# Design review of a nanobody against a family 16 glycoside hydrolase

The starting design was a 125-residue nanobody (VHH), modelled with all three CDRs and some framework against a glycoside hydrolase family 16 protein from Micrococcaceae, possibly a single domain of it. All structures and binding effects here were computed, not measured. Numbering is sequential along each chain and follows no antibody scheme.

Target sequence: MNTDSGPAGDFTWEGYNWLKRSWTGGPHYNGSFDPANVSEPDANGRVSLALTNPSGNAPVAAEFQSTRRGFGYGTYSAGVERNLQTLQKEVVWGCMFTYDPDAAPGHNEIDVCEASAWGGSRPVRQGHGYWFDATKPAGIGSTVVNFDVTPDPVLTHRLVWEPGRLTYETFAGEGYSGTLLKRTVLEGATVPVPAREAVHFNLWVTGGGGGYPNQVRPEQVTLRDFSFTPRTTEPMLPAPTTRVR

Starting nanobody: DVQLVESGGGLVQPGGSLRLSCAASGRPVSTLNNGWFRQAPGKEREFVVAILFFGAIQDAVSLEGRFTISRDNAKNTVYLQINSLRPEDTAVYYCASEGPTHSGSGITEEDVDYWGQGTLVTVSS

Predicted starting complex, target first:
Amino acid sequence: MNTDSGPAGDFTWEGYNWLKRSWTGGPHYNGSFDPANVSEPDANGRVSLALTNPSGNAPVAAEFQSTRRGFGYGTYSAGVERNLQTLQKEVVWGCMFTYDPDAAPGHNEIDVCEASAWGGSRPVRQGHGYWFDATKPAGIGSTVVNFDVTPDPVLTHRLVWEPGRLTYETFAGEGYSGTLLKRTVLEGATVPVPAREAVHFNLWVTGGGGGYPNQVRPEQVTLRDFSFTPRTTEPMLPAPTTRVR
Amino acid sequence: DVQLVESGGGLVQPGGSLRLSCAASGRPVSTLNNGWFRQAPGKEREFVVAILFFGAIQDAVSLEGRFTISRDNAKNTVYLQINSLRPEDTAVYYCASEGPTHSGSGITEEDVDYWGQGTLVTVSS
């Protein structure tokens, strides 16, 4: 049972309140975010993110975030419906990430399932990772494990966030009983300590690289579900032996 | 503050391979978006390939994957591997770096913060 759904927002989904992003990017960032491109839950409780390009030269992206902030340690899960191999190369499926723009010393972001070809000619890859502030010099660092996407039309992603450890799992199909496609364990001092993170989902366009970001065609990815289970005093998942360099 | 020094250019035969190096100082390459551009005689400088600070690779679609970027964080060096060299690959190759932004947009020429001096690659015709 969820006892904290967050303040009222634009819509309710999975027992939480959510806000749709409205934003216009700068001259070197190709795209804007329009609330109209986030569907509200359909009859089956599914939310879709759409990328549109009505002018043919100025894509419109989608993002929504929880109004609740400070979920904390625990297990985050999302079901996704899309064969990611078919994403246009410029399109970024941000998938599910936690984010706190105010976290000291800065950027606190955990990316559970981000996927893209990043405008390049190589196949789409998905990542398990997080971003952290680097201290010498000041800036943004990251640790990400990338893996090839499969043609599965449904994926389930699970993140277990513990003190000093992140465990990511990506499963084929609905729920956790399908094939485990990738498990990643990231440990260390740079693993984020929870602050006031919100949960975000987005679908957008990378502006750099070698693609044609202004000419992307419409795209859509559907979220099947989302859940959060707060950490108890016991571990949520066993740690696998795989580590990221 | 950041300095970029390319090396490894020279004369090569068609069908050959070449590895260019970009030694960086002043800032870890793992905290930068790093890329390569090239400029053929009489042409505008064009994007070749980049590796973003979080490890994603962007490459120019027209170059059909013949250019591979990598980095060695311990040596603070970025590499460009050029395979199956063709006469049209003759150009000055420039290492480029920019600090990342929260938007994750990748590298663009107008936003490059640091340029190397360039290294000439000549492919015999």

CDR2 made the broadest contact. Its Phe53 and Phe54 lay against the target's Trp131, with Phe54 also reaching target Trp118, while its Gln58 and Asp59 hydrogen-bonded to the target loop running from Trp118 to Arg122. CDR1 rested on the target's Pro137, CDR3 met the target's His28 and His107, and framework Phe47 covered the target's Gly209 and Gly210.

1. P28D + L52I made predicted binding far weaker than that of the starting design, which remained the current lead. In the binder, CDR1 Pro28 had rested on the target's Pro137, and CDR2 Leu52 had grazed target Trp118. The variant could not be placed reliably. Aspartate may have suited the nonpolar proline ring poorly, but the two mutations were not tested apart.

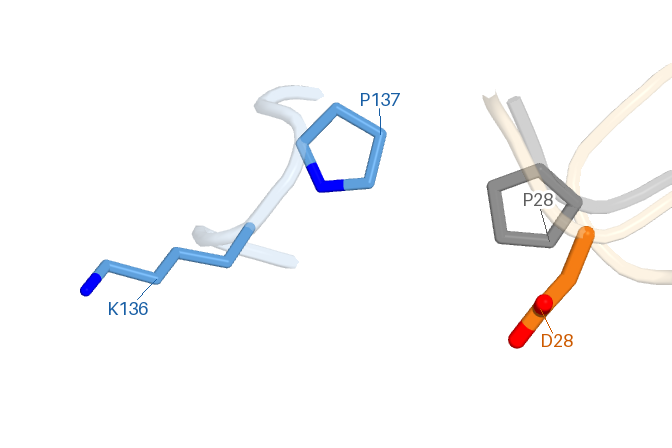
P28D near the target's Lys136 and Pro137, with the old side chain in gray, the new one in orange and target residues in blue. The close-ups each come from a single predicted structure, whose polar contacts are dashed; the text counts only contacts that most of the models share.

2. Binding was modelled for R27Y + S103H, which helped, and the variant became the current lead. In CDR1, Tyr27 lay on the target's Pro137 as arginine had, and aromatic rings generally stack well on proline. In CDR3, Ser103 had only brushed the target's Tyr29 and Trp204, whereas the larger His103 packed against target Ile140. Either ring could have supplied the gain.

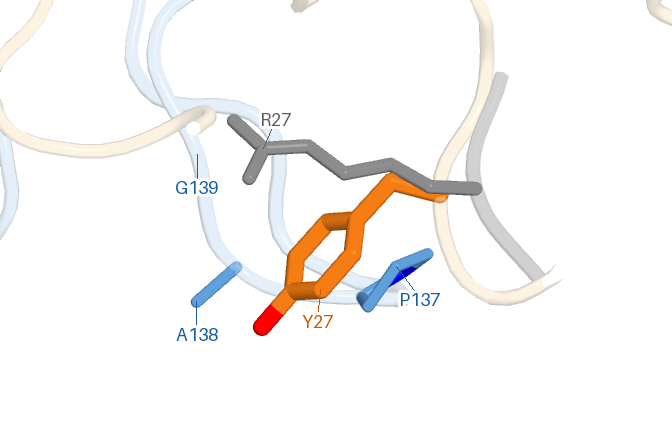
R27Y beside the target's Pro137, Ala138 and Gly139.

3. The binder bearing Q58T + D111N was predicted to engage the target more tightly than the current lead, and replaced it. CDR2 Thr58 kept glutamine's packing on the target's Trp118 and Gly209 and its hydrogen bond to the Trp118 backbone, while trading a bond to target Thr206 for one to the Gly210 backbone. A short hydroxyl side chain plausibly suited these glycine-rich loops, whose backbone is accessible. The binder's residue 111, in CDR3, stayed marginal near target His28, though losing its charge may also have mattered.

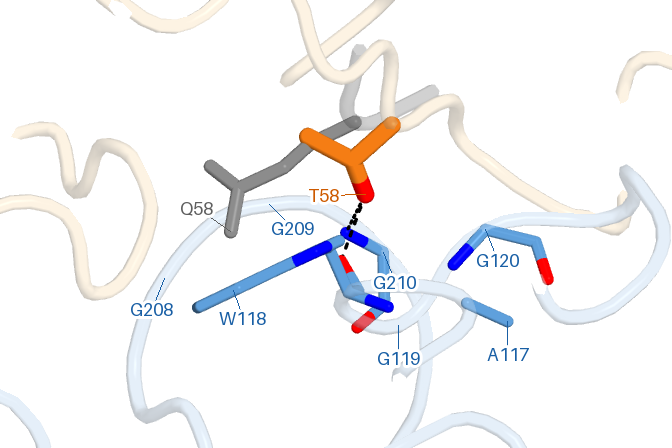
Q58T between the target's Ala117 to Gly120 and Gly208 to Gly210 segments.

4. G99R + S105D appeared to leave computed affinity higher, and both CDR3 mutations were carried forward. The binder's Ser105 had packed against target Trp204; Asp105 instead hydrogen-bonded to target Thr206, a natural partner for a carboxylate. Binder residue 99 had no lasting target contact as glycine or arginine, so any contribution from it was presumably indirect.

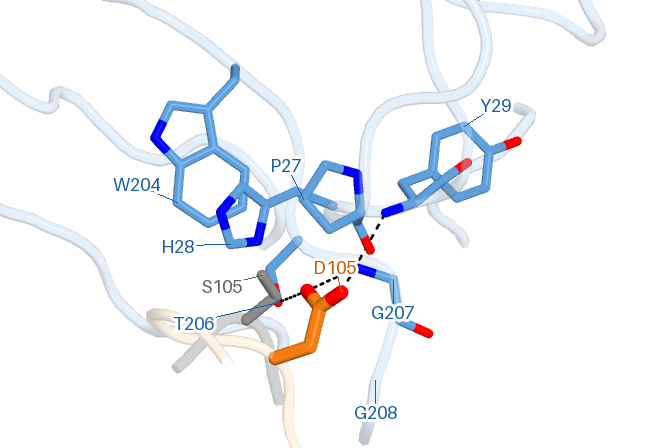
S105D near the target's His28, Trp204 and Thr206.

5. The predicted affinity of A56K + G104S, set against the current lead, came out far behind, and the pair was dropped. CDR2 Ala56 had sat against the target's Trp118, and CDR3 Gly104 had skimmed the target's His28, Trp118, Trp131 and Trp204. No dependable pose emerged for the variant. Both mutations added bulk where room may have been scarce.

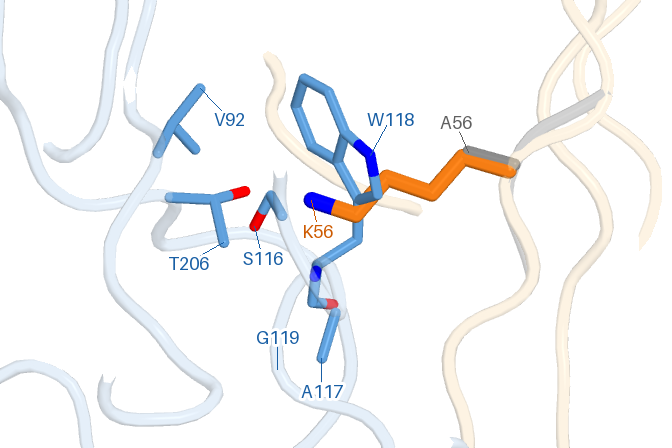
A56K, overlaid on the earlier design's pose, near the target's Ala117, Trp118 and Gly119.

6. E98N made predicted binding stronger and gave a new current lead. Neither side chain at this CDR3 position held a steady target contact, but the interface shifted elsewhere. The binder's His102 gained a hydrogen bond to target His28 and packing on Trp204, and its His103 reached target Trp118. Meanwhile, binder Phe53 left target Gly141, and binder Phe54 left target Val144 and Asn146. Removing the charge may have let CDR3 settle differently.

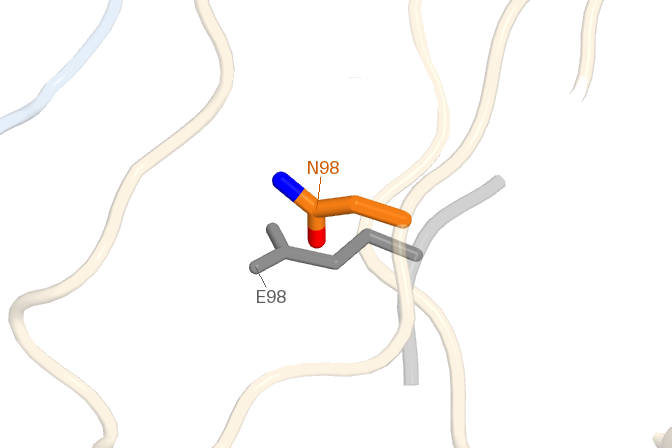
E98N, with no target residue close enough to be drawn.

7. Binding was evaluated for P100E + I107A, which hurt badly in the prediction and was not kept. In CDR3, residue 100 only grazed the target's Ile140 before and after, while Ala107 lacked the backbone hydrogen bond that Ile107 had made to target Gly208. Binder His102 also lost target His28 and Trp204. Replacing a rigid proline and a branched side chain together may have loosened the loop.

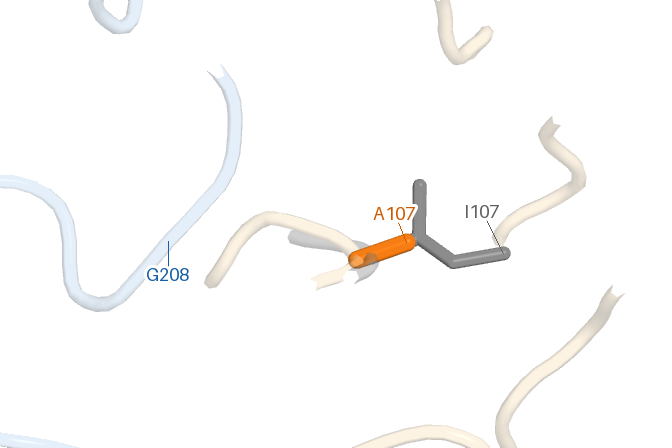
I107A next to the target's Gly208.

8. The binder bearing T31S + F53I was expected to engage the target about as tightly as the current lead, which stayed in place. CDR1 Ser31 gave up threonine's contact with target Pro137. CDR2 Ile53 still packed on the target's Trp131 and Ile140 but no longer on Ser142, suggesting that an aliphatic side chain could serve here. Binder Phe54 regained target Val144 and Asn146, perhaps offsetting binder His102's loss of target His28 and Trp204.

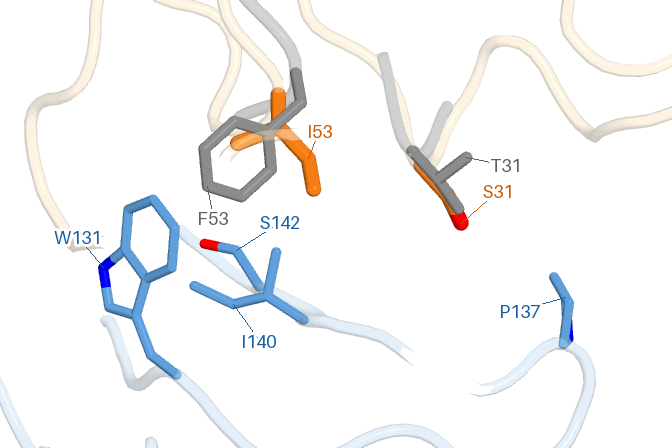
F53I + T31S with the target's Trp131, Pro137, Ile140 and Ser142.

9. T101M seemed to leave predicted affinity about where it was, and was not adopted. Like threonine, methionine at this CDR3 position made only glancing contact with the target's Ile140, so its longer, nonpolar side chain apparently found nothing more to bury.

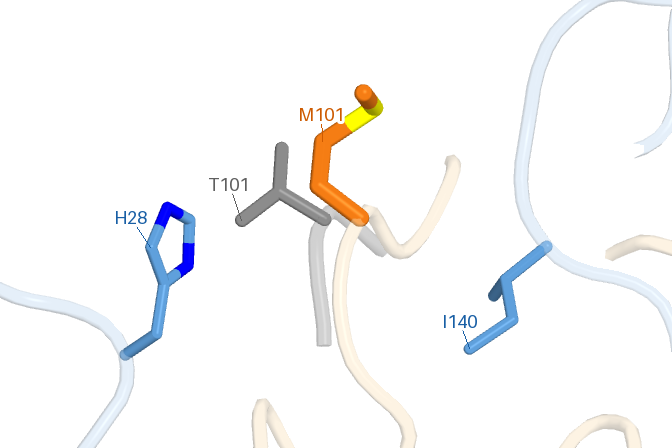
T101M near the target's His28 and Ile140.

10. The computed affinity of F53V + T58R fell far behind that of the current lead, and these CDR2 mutations were discarded. The binder's Phe53 had covered target Trp131, Ile140 and Ser142, and its Thr58 had hydrogen-bonded to the backbone of target Trp118, Gly120 and Gly210. The variant had no trustworthy pose. Valine may have been too small for its patch, or arginine too large for the space between the loops.

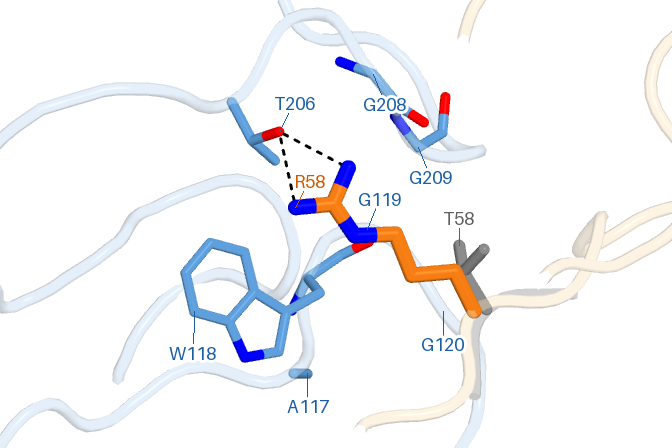
T58R among the target's Trp118, Gly120, Thr206 and Gly209.

11. I107T made little difference to predicted binding, so isoleucine stayed. CDR3 Thr107 lost the backbone hydrogen bond to target Gly208, while binder Arg99 gained one to the backbone of target Ala138. The Gly208 bond thus looked dispensable, and its loss alone probably did not explain step 7.

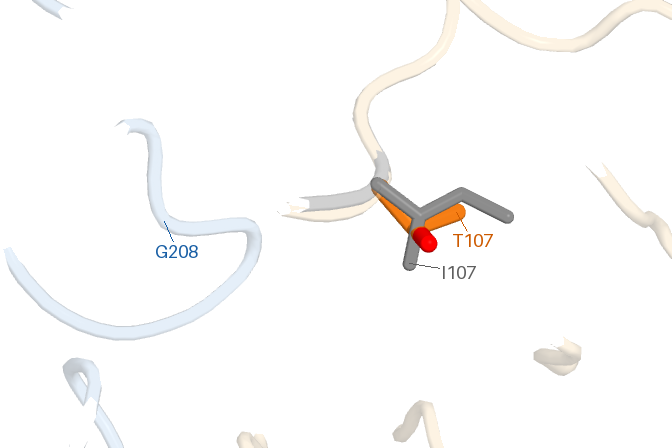
I107T next to the target's Gly208.

12. Binding was computed for F53N + F54M, which hurt, leaving the current lead unchanged. In CDR2, Asn53 still touched target Trp131 but traded packing on Ile140 and Ser142 for a hydrogen bond to the Ile140 backbone. Met54 retained the target's Trp118 and Trp131 and added Val144. Binder His102 lost its target contacts, although binder Tyr27 and His103 gained others. The new contacts may not have made up for removing both aromatic rings from a largely nonpolar surface.

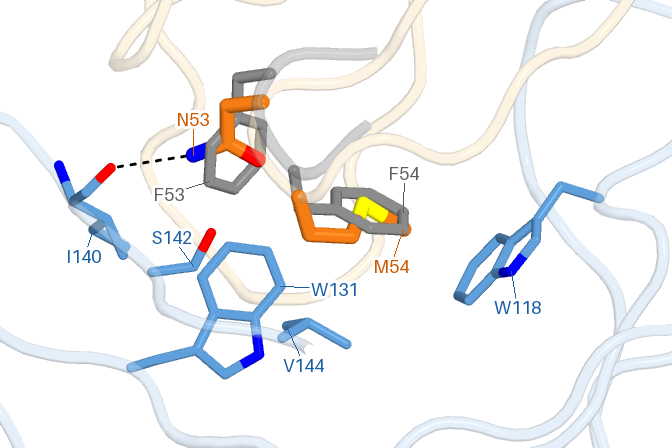
F53N + F54M against the target's Trp118, Trp131, Ile140, Ser142 and Val144.

13. The binder bearing T101S + D105G was predicted to hold the target less tightly than the current lead, and was set aside. In CDR3, Asp105 had by then been hydrogen-bonded to target His28, which Gly105 merely brushed. Ser101 formed its own bond to that histidine, but binder His102 lost target His28 and Trp204. The missing carboxylate or glycine's flexibility could have been responsible, though neither mutation was isolated.

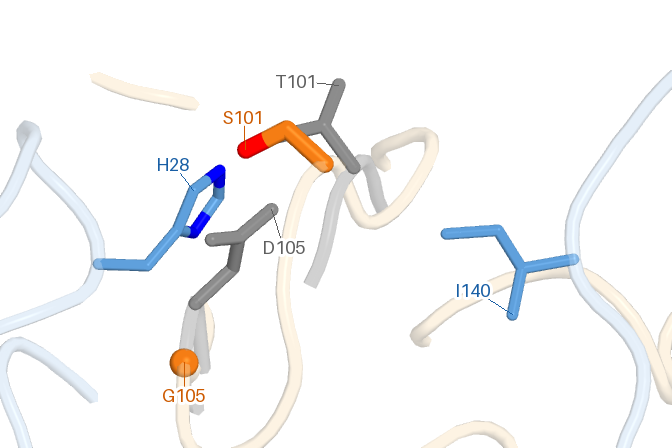
T101S + D105G near the target's His28 and Ile140.

14. I107V appeared to leave modelled affinity essentially unchanged and was not carried forward. CDR3 Val107 kept the backbone hydrogen bond to target Gly208 and added one to Gly209, while binder Thr58 lost its bond to target Gly120. Isoleucine, threonine and valine all branch at the beta carbon, so shape may have mattered more here than polarity.

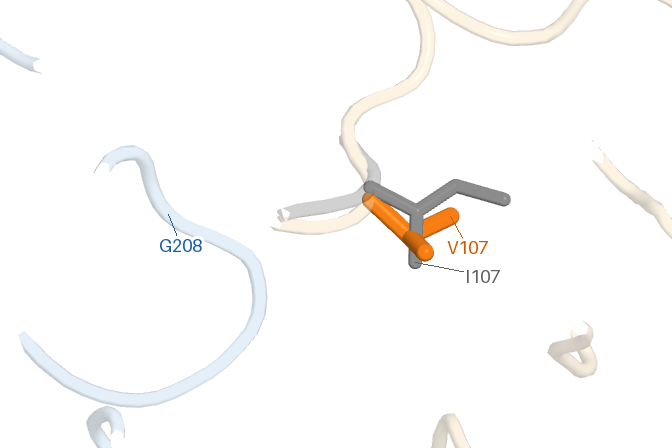
I107V next to the target's Gly208.

15. The predicted affinity of I57T + G106Y came out about even with the current lead, which was retained. CDR3 Tyr106 packed on the target's Gly207 and Gly208, which glycine had hardly reached, but CDR2 Thr57 gave up isoleucine's contact with target Arg122. Elsewhere, binder Leu52 and Thr58 gained packing on target Trp118, while binder Pro28 left target Pro137. Gains and losses may have cancelled.

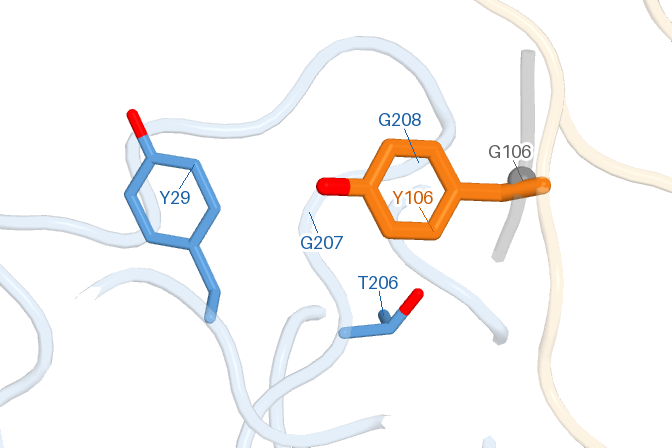
G106Y beside the target's Tyr29, Thr206, Gly207 and Gly208.

16. D59N + H103Y made predicted binding much weaker and was rejected. CDR2 Asp59 had hydrogen-bonded to the side chain and backbone of target Ser121. CDR3 His103 had bonded to target Glu114 while packing on Trp118 and Trp131. The variant could not be positioned with confidence. Tyrosine may have overfilled the histidine's site, or neutral asparagine may have held the serine less well.

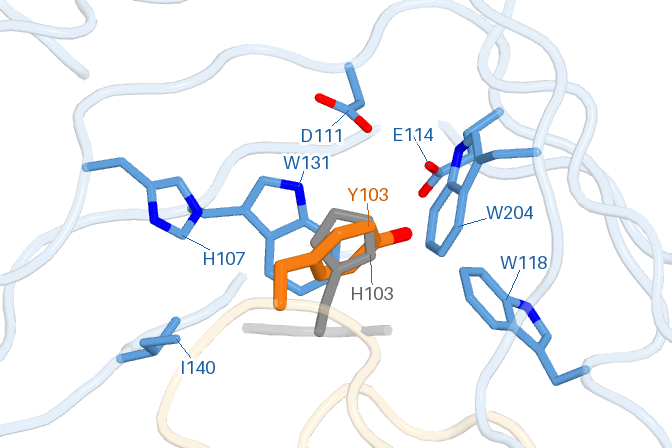
H103Y, overlaid on the earlier design's pose, among the target's Glu114, Trp118, Trp131 and Trp204.

The best design overall came from step 6 and carried R27Y + Q58T + E98N + G99R + S103H + S105D + D111N. It was predicted to bind far better than the starting design, with a confidently modelled interface.

Final nanobody: DVQLVESGGGLVQPGGSLRLSCAASGYPVSTLNNGWFRQAPGKEREFVVAILFFGAITDAVSLEGRFTISRDNAKNTVYLQINSLRPEDTAVYYCASNRPTHHGDGITEENVDYWGQGTLVTVSS

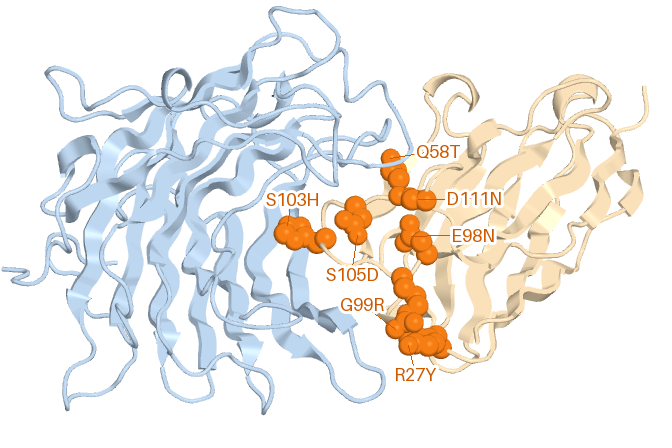
The final complex, with the target in pale blue, the binder in pale orange and side chains that differ from the start as orange spheres.

The predictions favored a binder that covered the target's Trp118, Trp131 and Ile140 with large hydrophobic side chains at CDR2 positions 53 and 54, and rested the rings of its Tyr27 and Pro28 on target Pro137. They also favored compact polar groups: binder Thr58 against the backbone of the glycine-rich loops, binder Asp59 at target Ser121, binder His103 at target Glu114, and binder Asp105 at target His28. Away from direct contact, neutral asparagine was preferred to glutamate at binder position 98, the only gain traced to a single mutation. Binder position 107 accepted each beta-branched residue tried.

The changes to avoid were all tested in pairs, so blame for any one remained uncertain. In the binder, the predictions disfavored long cationic side chains at 56 or 58, added bulk at 103 or 104, acidic replacements for the prolines at 28 or 100, removal of the carboxylates at 59 or 105, and loss of both phenylalanines at 53 and 54.